The site studied here on Metallopeptidase toxin 4, a bacterial protein, posed a problem of charge and shape. Acidic side chains lined its strand (Glu38, Asp40), helices (Glu66, Asp73) and loops (Glu42, Asp76, Glu78), interspersed with the aromatic Phe41 and Phe72 and the basic Lys35. A nanobody had to meet this mixed surface while compensating for the water it displaced. All structures and binding outcomes described here are predictions, unsupported by experimental affinity measurements.

Target sequence: MIEVDTLLKALPRRIKVGAYDWRVILNEEEADIEKCGEADFEHHVVNLWPSHLNSPDHAVGIVIHELLHVIFDNADLEGNHTSPDPEEEIVIGFEQGLVALYRDNPRLLTWIKKGLK

Starting nanobody: QVQLVESGGGLVQAGDSLRLSCAASGRTRFLKNSGWFRQALGKEREFVAVIRLFSGSTYYTDSVKGRFTISRDNAKNTVYLQMNSLKPEDTAVYYCARTSRLFTDSYGREGSYNYWGQGTQVTVSS

Folding the sequences together gives this model.
């Protein structure tokens, strides 16, 4: 089992999601911050707080969580209400977004595998 | 450029209600959360309430729970703070704020908000 800090050092700092490269920033522990991660849609930044990432699989989960928010926004799923099956539209949006994410970021896939062993 | 304009402040008596409005203009699509903060004379600015603009999920500081309600009208790009059962302790300048950051579990720190209104004074007399 890899240590969480070692795993985070290996995380790619630039992840392509759709049209943009998103930067990953590992933030130092700050008083009054309880969150594990956040996506900044103005600056295309995924912020992480390693002090709140408890294990390798938790760290992987949080990174995926933030990237899913970006995929959701890119697919414009919040504004797509004309479909007769809105659940299927959401699933297709995530399917296509995840396929693109994996194709565009092979180092991210390797990193995820490391964290889930 | 994003601009936030608060309105609806004023002088009221304890027990009264007020509704604050925060109209946003400019390039606002990337803004994910909107909140209200307040600053009483001689004190630090404190969190009051936040709403996730997409989902409508809300969070409140303990001292206002059950009395204040944050809501949004996406068509008008406006966020409201309905303040009921006002107390003298609620006297403050109220600021609306918005951020491009999508918080996972947090009410948001003041420093996480990129855009601020000018503030509107609320005064509650006993």
């Amino acid at each position: 089992m890899i240590e969480v800090d070692t795993l985070l050092k290996a995380l790619p700092r630039r992840i392509k999601v759709g049209a943009y490269d998103w930067r990953v920033i590992l933030n130092e522990e700050e008083a009054d911050i309880e969150k594990c991660g956040e996506a900044d849609f103005e600056h295309h930044v995924v912020n992480l707080w390693p002090s709140h990432l408890n294990s390798p699989d938790h760290a992987v989960g949080i990174v995926i969580h933030e990237l899913l928010h970006v995929i959701f926004d890119n697919a414009d799923l919040e504004g797509n209400h004309t479909s007769p099956d809105p659940e299927e539209e959401i699933v297709i949006g995530f399917e296509q977004g995840l396929v693109a994410l994996y194709r565009d970021n092979p180092r991210l896939l390797t990193w995820i595998k490391k964290g889930l062993k | 450029q994003v601009q936030l304009v608060e309105s609806g402040g004023g002088l009221v008596q304890a027990g009264d209600s007020l509704r604050l409005s925060c109209a946003a203009s400019g390039r606002t699509r990337f803004l994910k959360n909107s909140g209200w903060f307040r600053q009483a004379l001689g004190k630090e600015r404190e969190f009051v309430a936040v709403i996730r603009l997409f989902s409508g999920s809300t969070y409140y500081t303990d001292s206002v729970k059950g009395r204040f309600t944050i809501s949004r009208d996406n068509a008008k790009n406006t966020v409201y703070l309905q303040m009921n059962s006002l107390k003298p302790e609620d006297t403050a300048v109220y600021y609306c704020a918005r951020t491009s950051r999508l918080f996972t579990d947090s009410y948001g720190r003041e420093g996480s908000y990129n855009y601020w209104g000018q503030g509107t004074q609320v005064t509650v007399s006993s």

Numbering is sequential along each chain. Replacements were always made in the nanobody, and their contact partners are target residues. Each step was compared with the baseline, the best design up to that point.

The first step, F30G+L102F, altered CDR1 Phe30, which lay against the target's Phe41 and Glu42, and CDR3 Leu102, which met Phe41 and His69 and formed a backbone hydrogen bond with Ala39. Computed binding went down, and no reliable pose emerged. Lost packing at 30 or crowding at 102 could have been responsible.

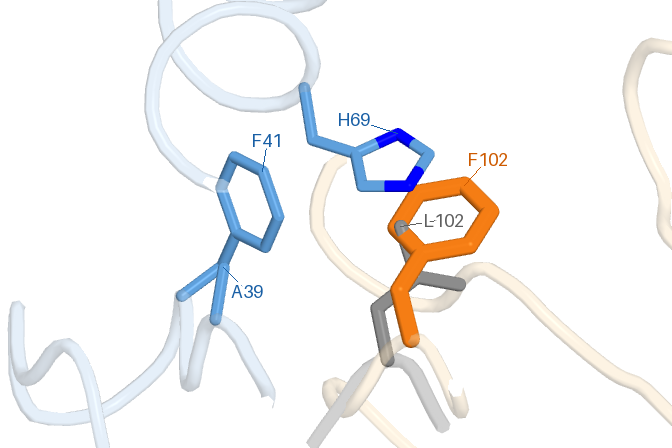
L102F near the target's Ala39, Phe41 and His69, with the old side chain gray, the new orange and target residues blue. Here and below, any dashes link polar atoms that lie close in one sampled model; the text follows the consensus of the predictions, so the two can differ.

K32R replaced a CDR1 lysine that rested on the target's Phe41 and formed a salt bridge with Asp73. Predicted affinity fell, and the complex could not be modelled with confidence. Since arginine kept the charge, the size or shape of lysine probably mattered too.

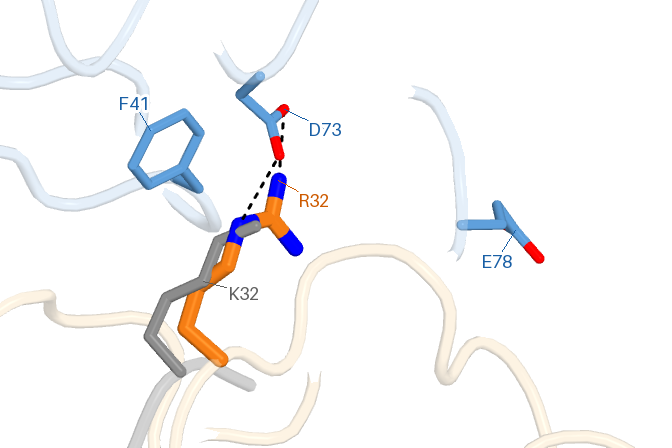
K32R with the target's Phe41, Asp73 and Glu78.

F54N+R101M removed a CDR2 ring touching the target's Phe72 and Glu78, and a CDR3 arginine paired with Glu38 and Asp40. The variant underperformed in silico, its placement uncertain. Both nonpolar contact and charge pairing may have suffered.

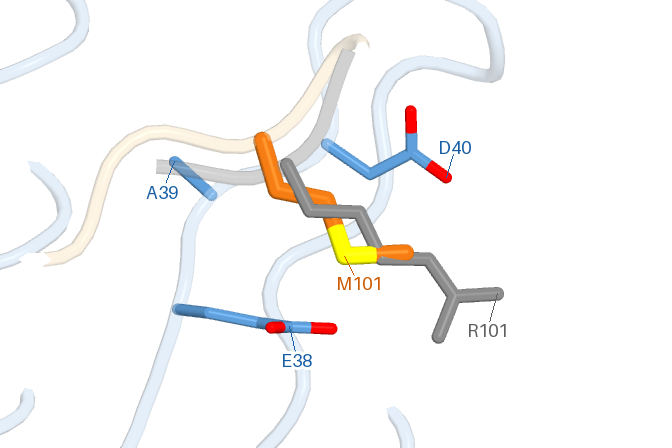
R101M with the target's Glu38, Ala39 and Asp40.

In Y115L, the outgoing CDR3 tyrosine had leaned on the target's Glu42 and hydrogen-bonded to it. The replacement was predicted to be deleterious. No dependable pose was obtained, but leucine offers neither a ring nor a hydroxyl to that carboxylate.

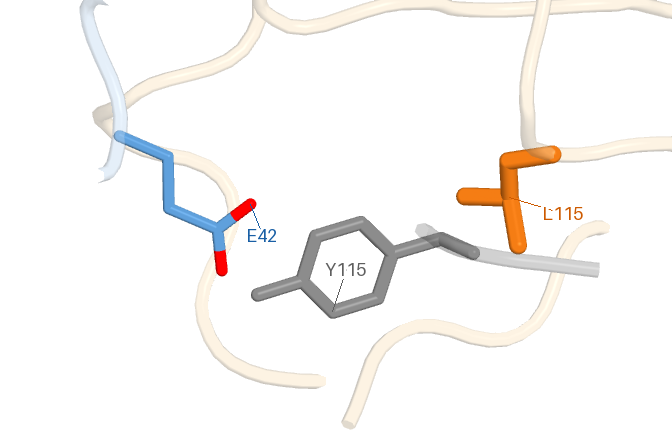
Y115L beside the target's Glu42.

R29D+N114G changed CDR1 Arg29, salt-bridged to the target's Asp73 and Asp76, and CDR3 Asn114, which only grazed Glu42 and His43. This design was predicted to bind worse and lacked a credible pose. Repulsion between aspartates was a plausible cause, although the glycine may have contributed.

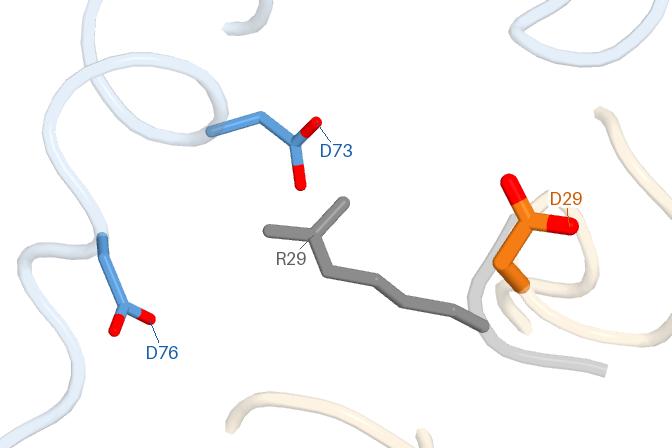
R29D with the target's Asp73 and Asp76.

S112I+Y115T involved CDR3 Ser112, in marginal contact with the target's Lys35, and again Tyr115, the partner of Glu42. Computed binding went down, leaving the geometry unresolved. Threonine, like leucine, may have lacked the reach of tyrosine, though the isoleucine's effect was not separated.

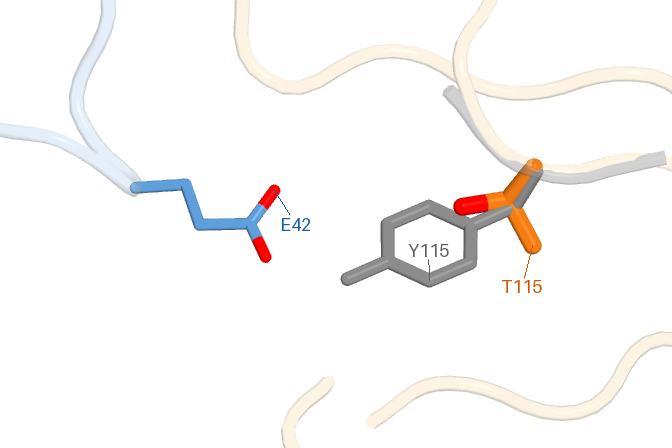
Y115T beside the target's Glu42.

F103G removed a CDR3 ring that had lain against the target's Lys35. Predicted affinity rose sharply, and this design became the baseline. The pose shifted, with Gly103 brushing the target's Gly37, Glu38, His65, Glu66 and His69. The nanobody's Thr104 gained hydrogen bonds to the backbone of Cys36 and Gly37, while its Ser100 lost the hydrogen bond to Asp40 and the packing against Glu42. Shedding bulk and gaining flexibility apparently let the loop settle along the target's strand.

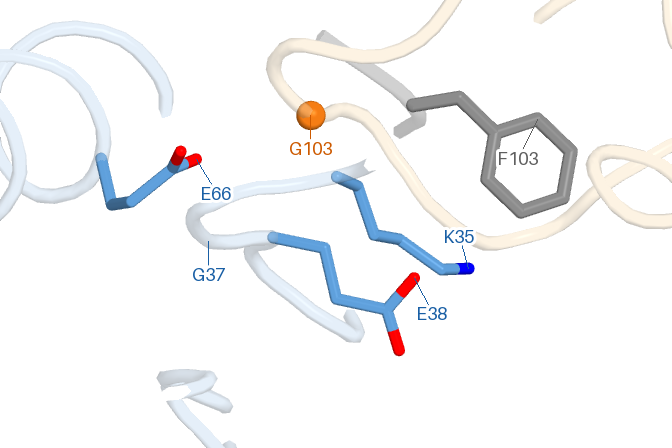
F103G with the target's Lys35, Gly37, Glu38 and Glu66.

F30G+D105P took away the contacts of Phe30 with the target's Phe41 and Glu42, and changed CDR3 Asp105, which lay against Lys35. The variant underperformed badly in silico and had no trustworthy pose. Besides the missing ring, proline may have constrained the loop unfavorably.

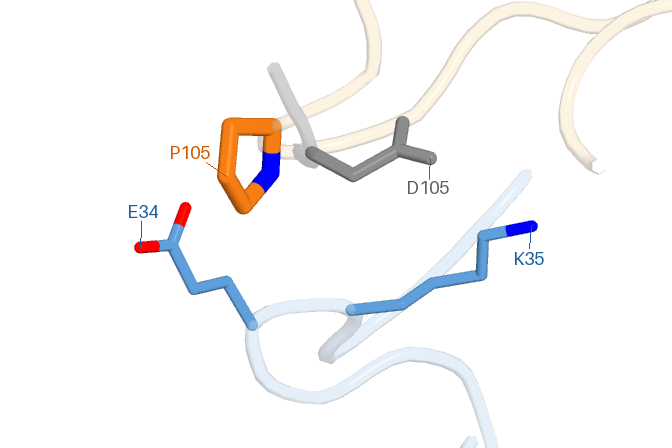
D105P with the target's Glu34 and Lys35.

S100N+G111N enlarged two CDR3 residues: Ser100, bonded backbone to backbone with the target's Phe41, and Gly111, which skimmed Lys35. Predicted affinity fell. Yet Asn100 kept the backbone bond and added a hydrogen bond to Glu42, while Asn111 bonded to the backbone of the target's Asp32 and touched Ile33. These contacts did not explain the decline.

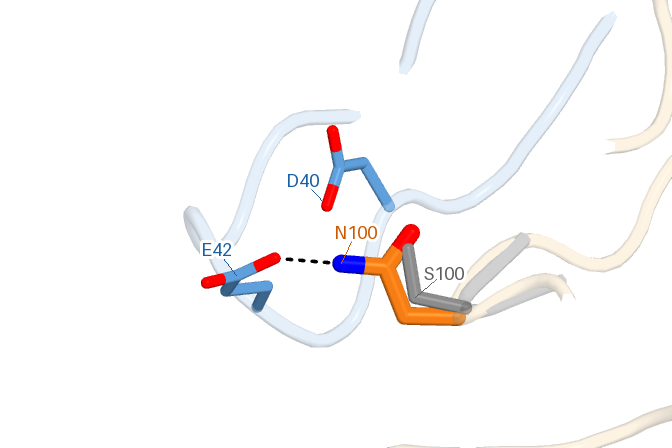
S100N with the target's Asp40 and Glu42.

T104S+S112D changed Thr104, which bonded to the backbone of the target's Cys36 and Gly37 and touched His65, and Ser112, by then without a stable partner. The pair was predicted to be beneficial and was carried into the baseline. In a shifted pose, Ser104 only grazed Gly37, but Asp112 formed a salt bridge with Lys35. The nanobody's Ser100 regained its contacts with Asp40 and Glu42, while its Arg101 lost the bridge to Asp40 and lay close to the like-charged Lys35. The new ion pair may have helped, but neither replacement was tested alone.

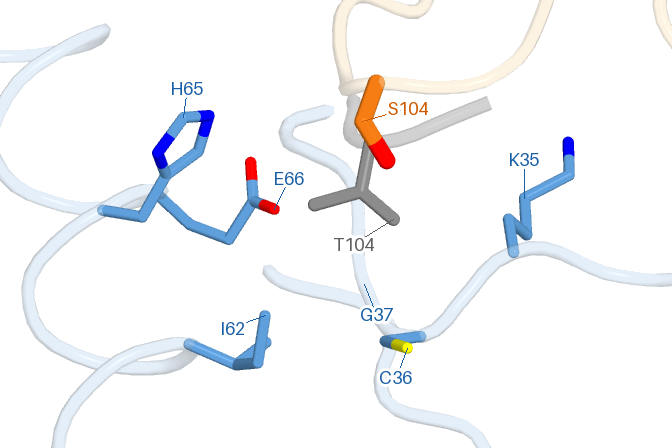
T104S with the target's Lys35, Cys36, Gly37, Ile62, His65 and Glu66.

R109K shortened a CDR3 arginine that rested on the target's Asp32 and Ile33, near the positive Lys35. The design was predicted to bind worse. Lys109 bonded to the backbone of Asp32 and bridged to Glu34, and the nanobody's Asn114 gained a hydrogen bond to Glu42. The broader packing of arginine was perhaps worth more than these polar gains.

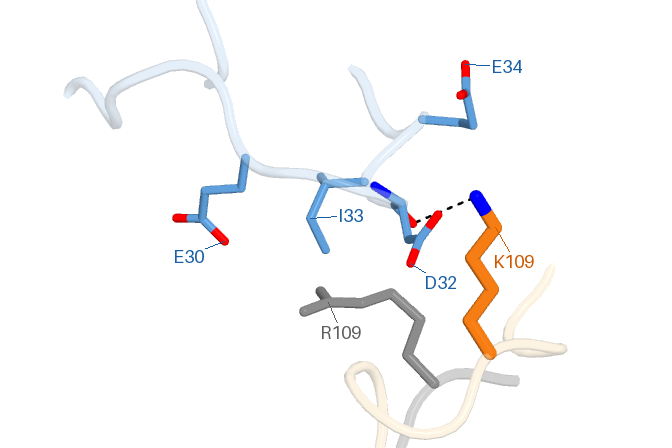
R109K with the target's Glu30, Asp32, Ile33 and Glu34.

R29D+F54L revisited Arg29, paired with the target's Asp73 and Asp76, and Phe54, lying against Phe72 and Glu78. Computed binding went down. Asp29 found no lasting partner, and Leu54 kept only Glu78, which the nanobody's Ser55 now also touched. In CDR3, Tyr107 lost a hydrogen bond to the target's Glu38, and Arg109 left Asp32 and Ile33. Both local and distant losses may have counted.

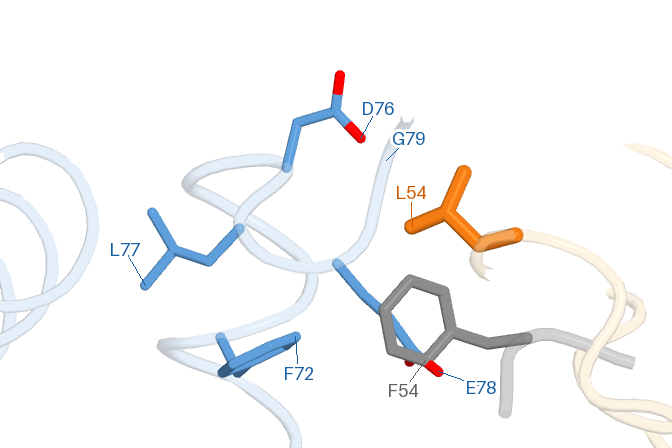
F54L with the target's Phe72, Asp76, Leu77, Glu78 and Gly79.

K32Y+R109A replaced Lys32, the partner of the target's Phe41 and Asp73, and Arg109, which met Asp32 and Ile33. Predicted affinity fell steeply, and no convincing complex was found. Removing two positive charges against an acidic surface was probably costly, as was the change in packing.

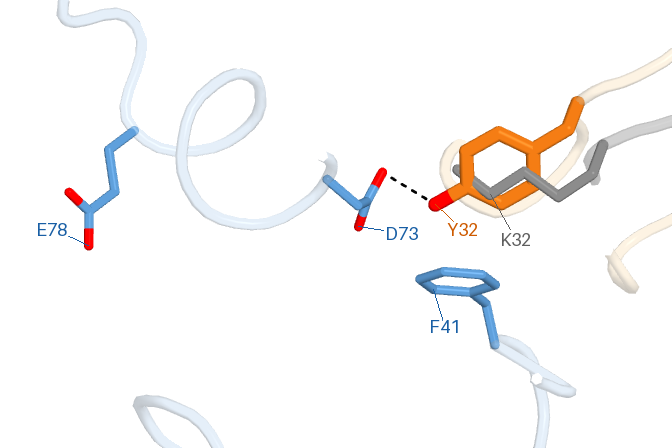
K32Y with the target's Phe41, Asp73 and Glu78.

R29L+D105F put hydrophobic residues in place of Arg29, bridged to the target's Asp73 and Asp76, and Asp105, beside Lys35. The combination was predicted to be strongly deleterious. Leu29 made no persistent contact, Phe105 lay against Glu34, and the nanobody's Tyr107 lost its bond to Glu38. Gains by its Phe54 with Asp76, Arg101 with Asp40 and Ser104 with Gly37 apparently could not offset the lost charge complementarity.

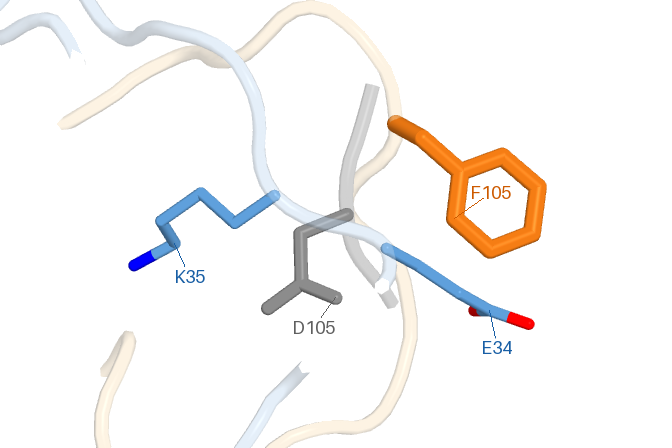
D105F with the target's Glu34 and Lys35.

F54L was then made alone, at the ring contacting the target's Phe72 and Glu78. It underperformed in silico. Leu54 retained both partners, although the nanobody's Tyr107 again lost Glu38. The contacts gave little local explanation, but an aromatic face may have suited this patch better.

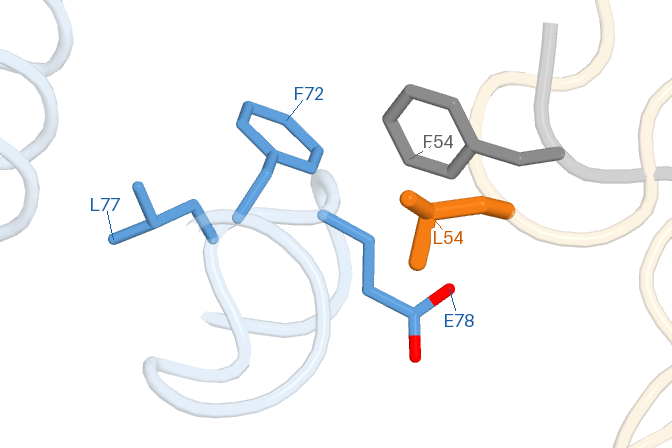
F54L with the target's Phe72, Leu77 and Glu78.

S100G+D112F altered Ser100, which bonded to the target's Asp40 and the Phe41 backbone and touched Glu42, and Asp112, paired with Lys35. Computed binding went down substantially. Gly100 kept only the backbone bond, and Phe112 made glancing contact with Lys35 and Glu38. The nanobody's Tyr107 lost Glu38, and its Arg109 lost Asp32. Giving up both a hydroxyl and an ion pair was the likely cause.

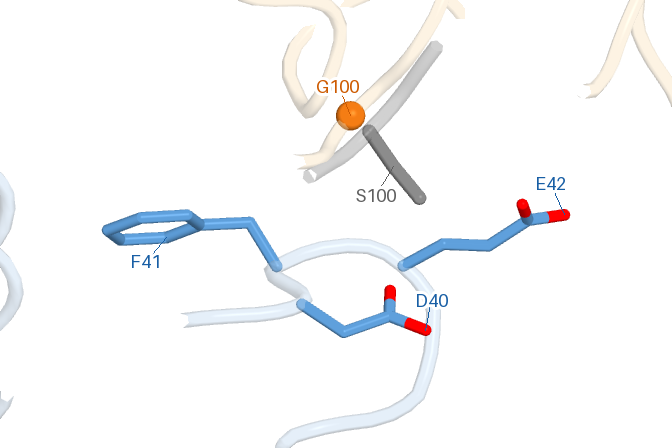
S100G with the target's Asp40, Phe41 and Glu42.

R29N+K32M neutralized the two CDR1 residues paired with the target's Asp73, of which Arg29 also reached Asp76 and Lys32 touched Phe41. The design was predicted to bind much worse. Met32 still met Phe41, but both positions lost their salt bridges. The nanobody's Ser100, Tyr107 and Arg109 also lost contact with Glu42, Glu38 and Asp32, respectively. Packing alone seemed unable to substitute for charge here.

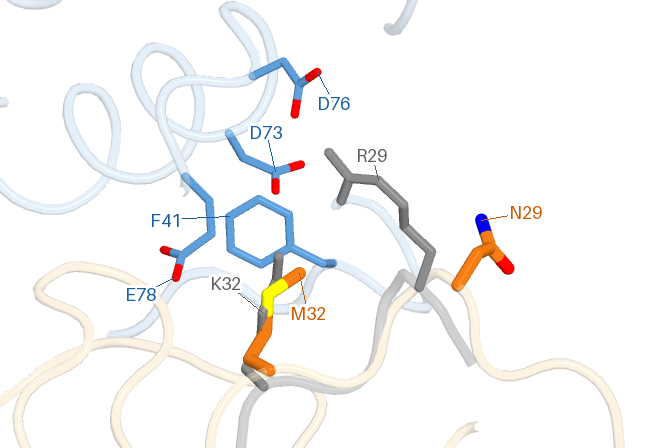
K32M and R29N with the target's Phe41, Asp73, Asp76 and Glu78.

S100V+L102Q changed Ser100, engaged with the target's Asp40, Phe41 and Glu42, and Leu102, bonded to the Ala39 backbone and lying against Phe41 and His69. Predicted affinity fell markedly. The backbone bonds and packing partners at both positions survived, but Val100 could not hydrogen-bond to Asp40. The nanobody's Arg109 traded contact with Ile33 for a bond to the Asp32 backbone. Polarity was probably mismatched, with valine beside carboxylates and glutamine against an aromatic ring.

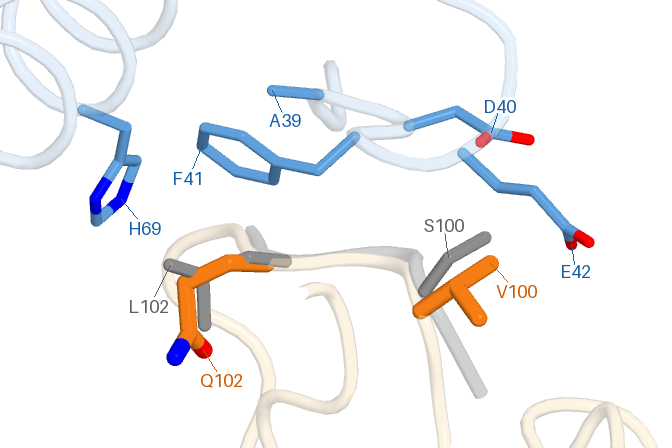
L102Q and S100V with the target's Ala39, Asp40, Phe41, Glu42 and His69.

The best design overall carried F103G+T104S+S112D. It was predicted to bind far better than the starting nanobody, with moderate confidence in the modelled interface.

Final nanobody: QVQLVESGGGLVQAGDSLRLSCAASGRTRFLKNSGWFRQALGKEREFVAVIRLFSGSTYYTDSVKGRFTISRDNAKNTVYLQMNSLKPEDTAVYYCARTSRLGSDSYGREGDYNYWGQGTQVTVSS

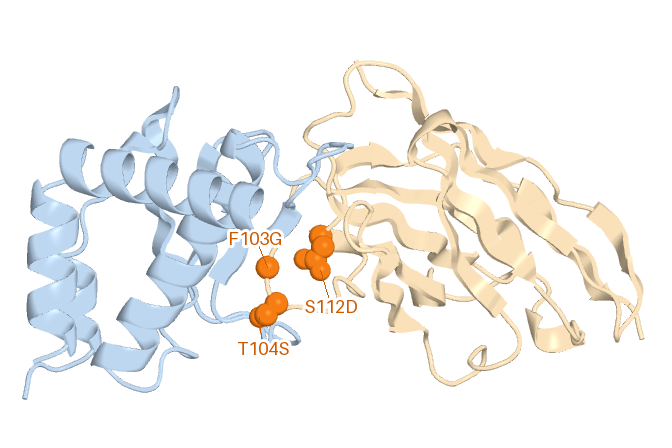
The whole final complex, with the target pale blue, the nanobody pale orange and side chains that differ from the start as orange spheres.

The predictions favored a CDR3 running along the target's strand, with backbone bonds from positions 100 and 102 to Phe41 and Ala39, and glycine rather than a bulky ring at 103. Around that core, the preferred nanobody had Ser100 toward Asp40, Arg101 and Tyr107 toward Glu38, a nonpolar Leu102 against Phe41 and His69, and Tyr115 on Glu42. Its Asp105 and Asp112 faced the target's Lys35, and its Arg109 lay on Asp32 and Ile33. In the other loops, Arg29 and Lys32 answered the acidic Asp73 and Asp76 patch, while Phe30 and Phe54 covered the target's Phe41 and Phe72.

The evidence was most direct at nanobody positions 32, 54, 103, 109 and 115, where single replacements were tested; elsewhere it rested on paired changes or modelled contacts. The predictions argued against neutralizing or reversing the CDR1 charges, trimming the rings at 30, 54 and 115, and placing hydrophobic residues opposite the target's Lys35. Even exchanges between lysine and arginine were disfavored, and extra hydrogen bonds did not by themselves raise predicted affinity.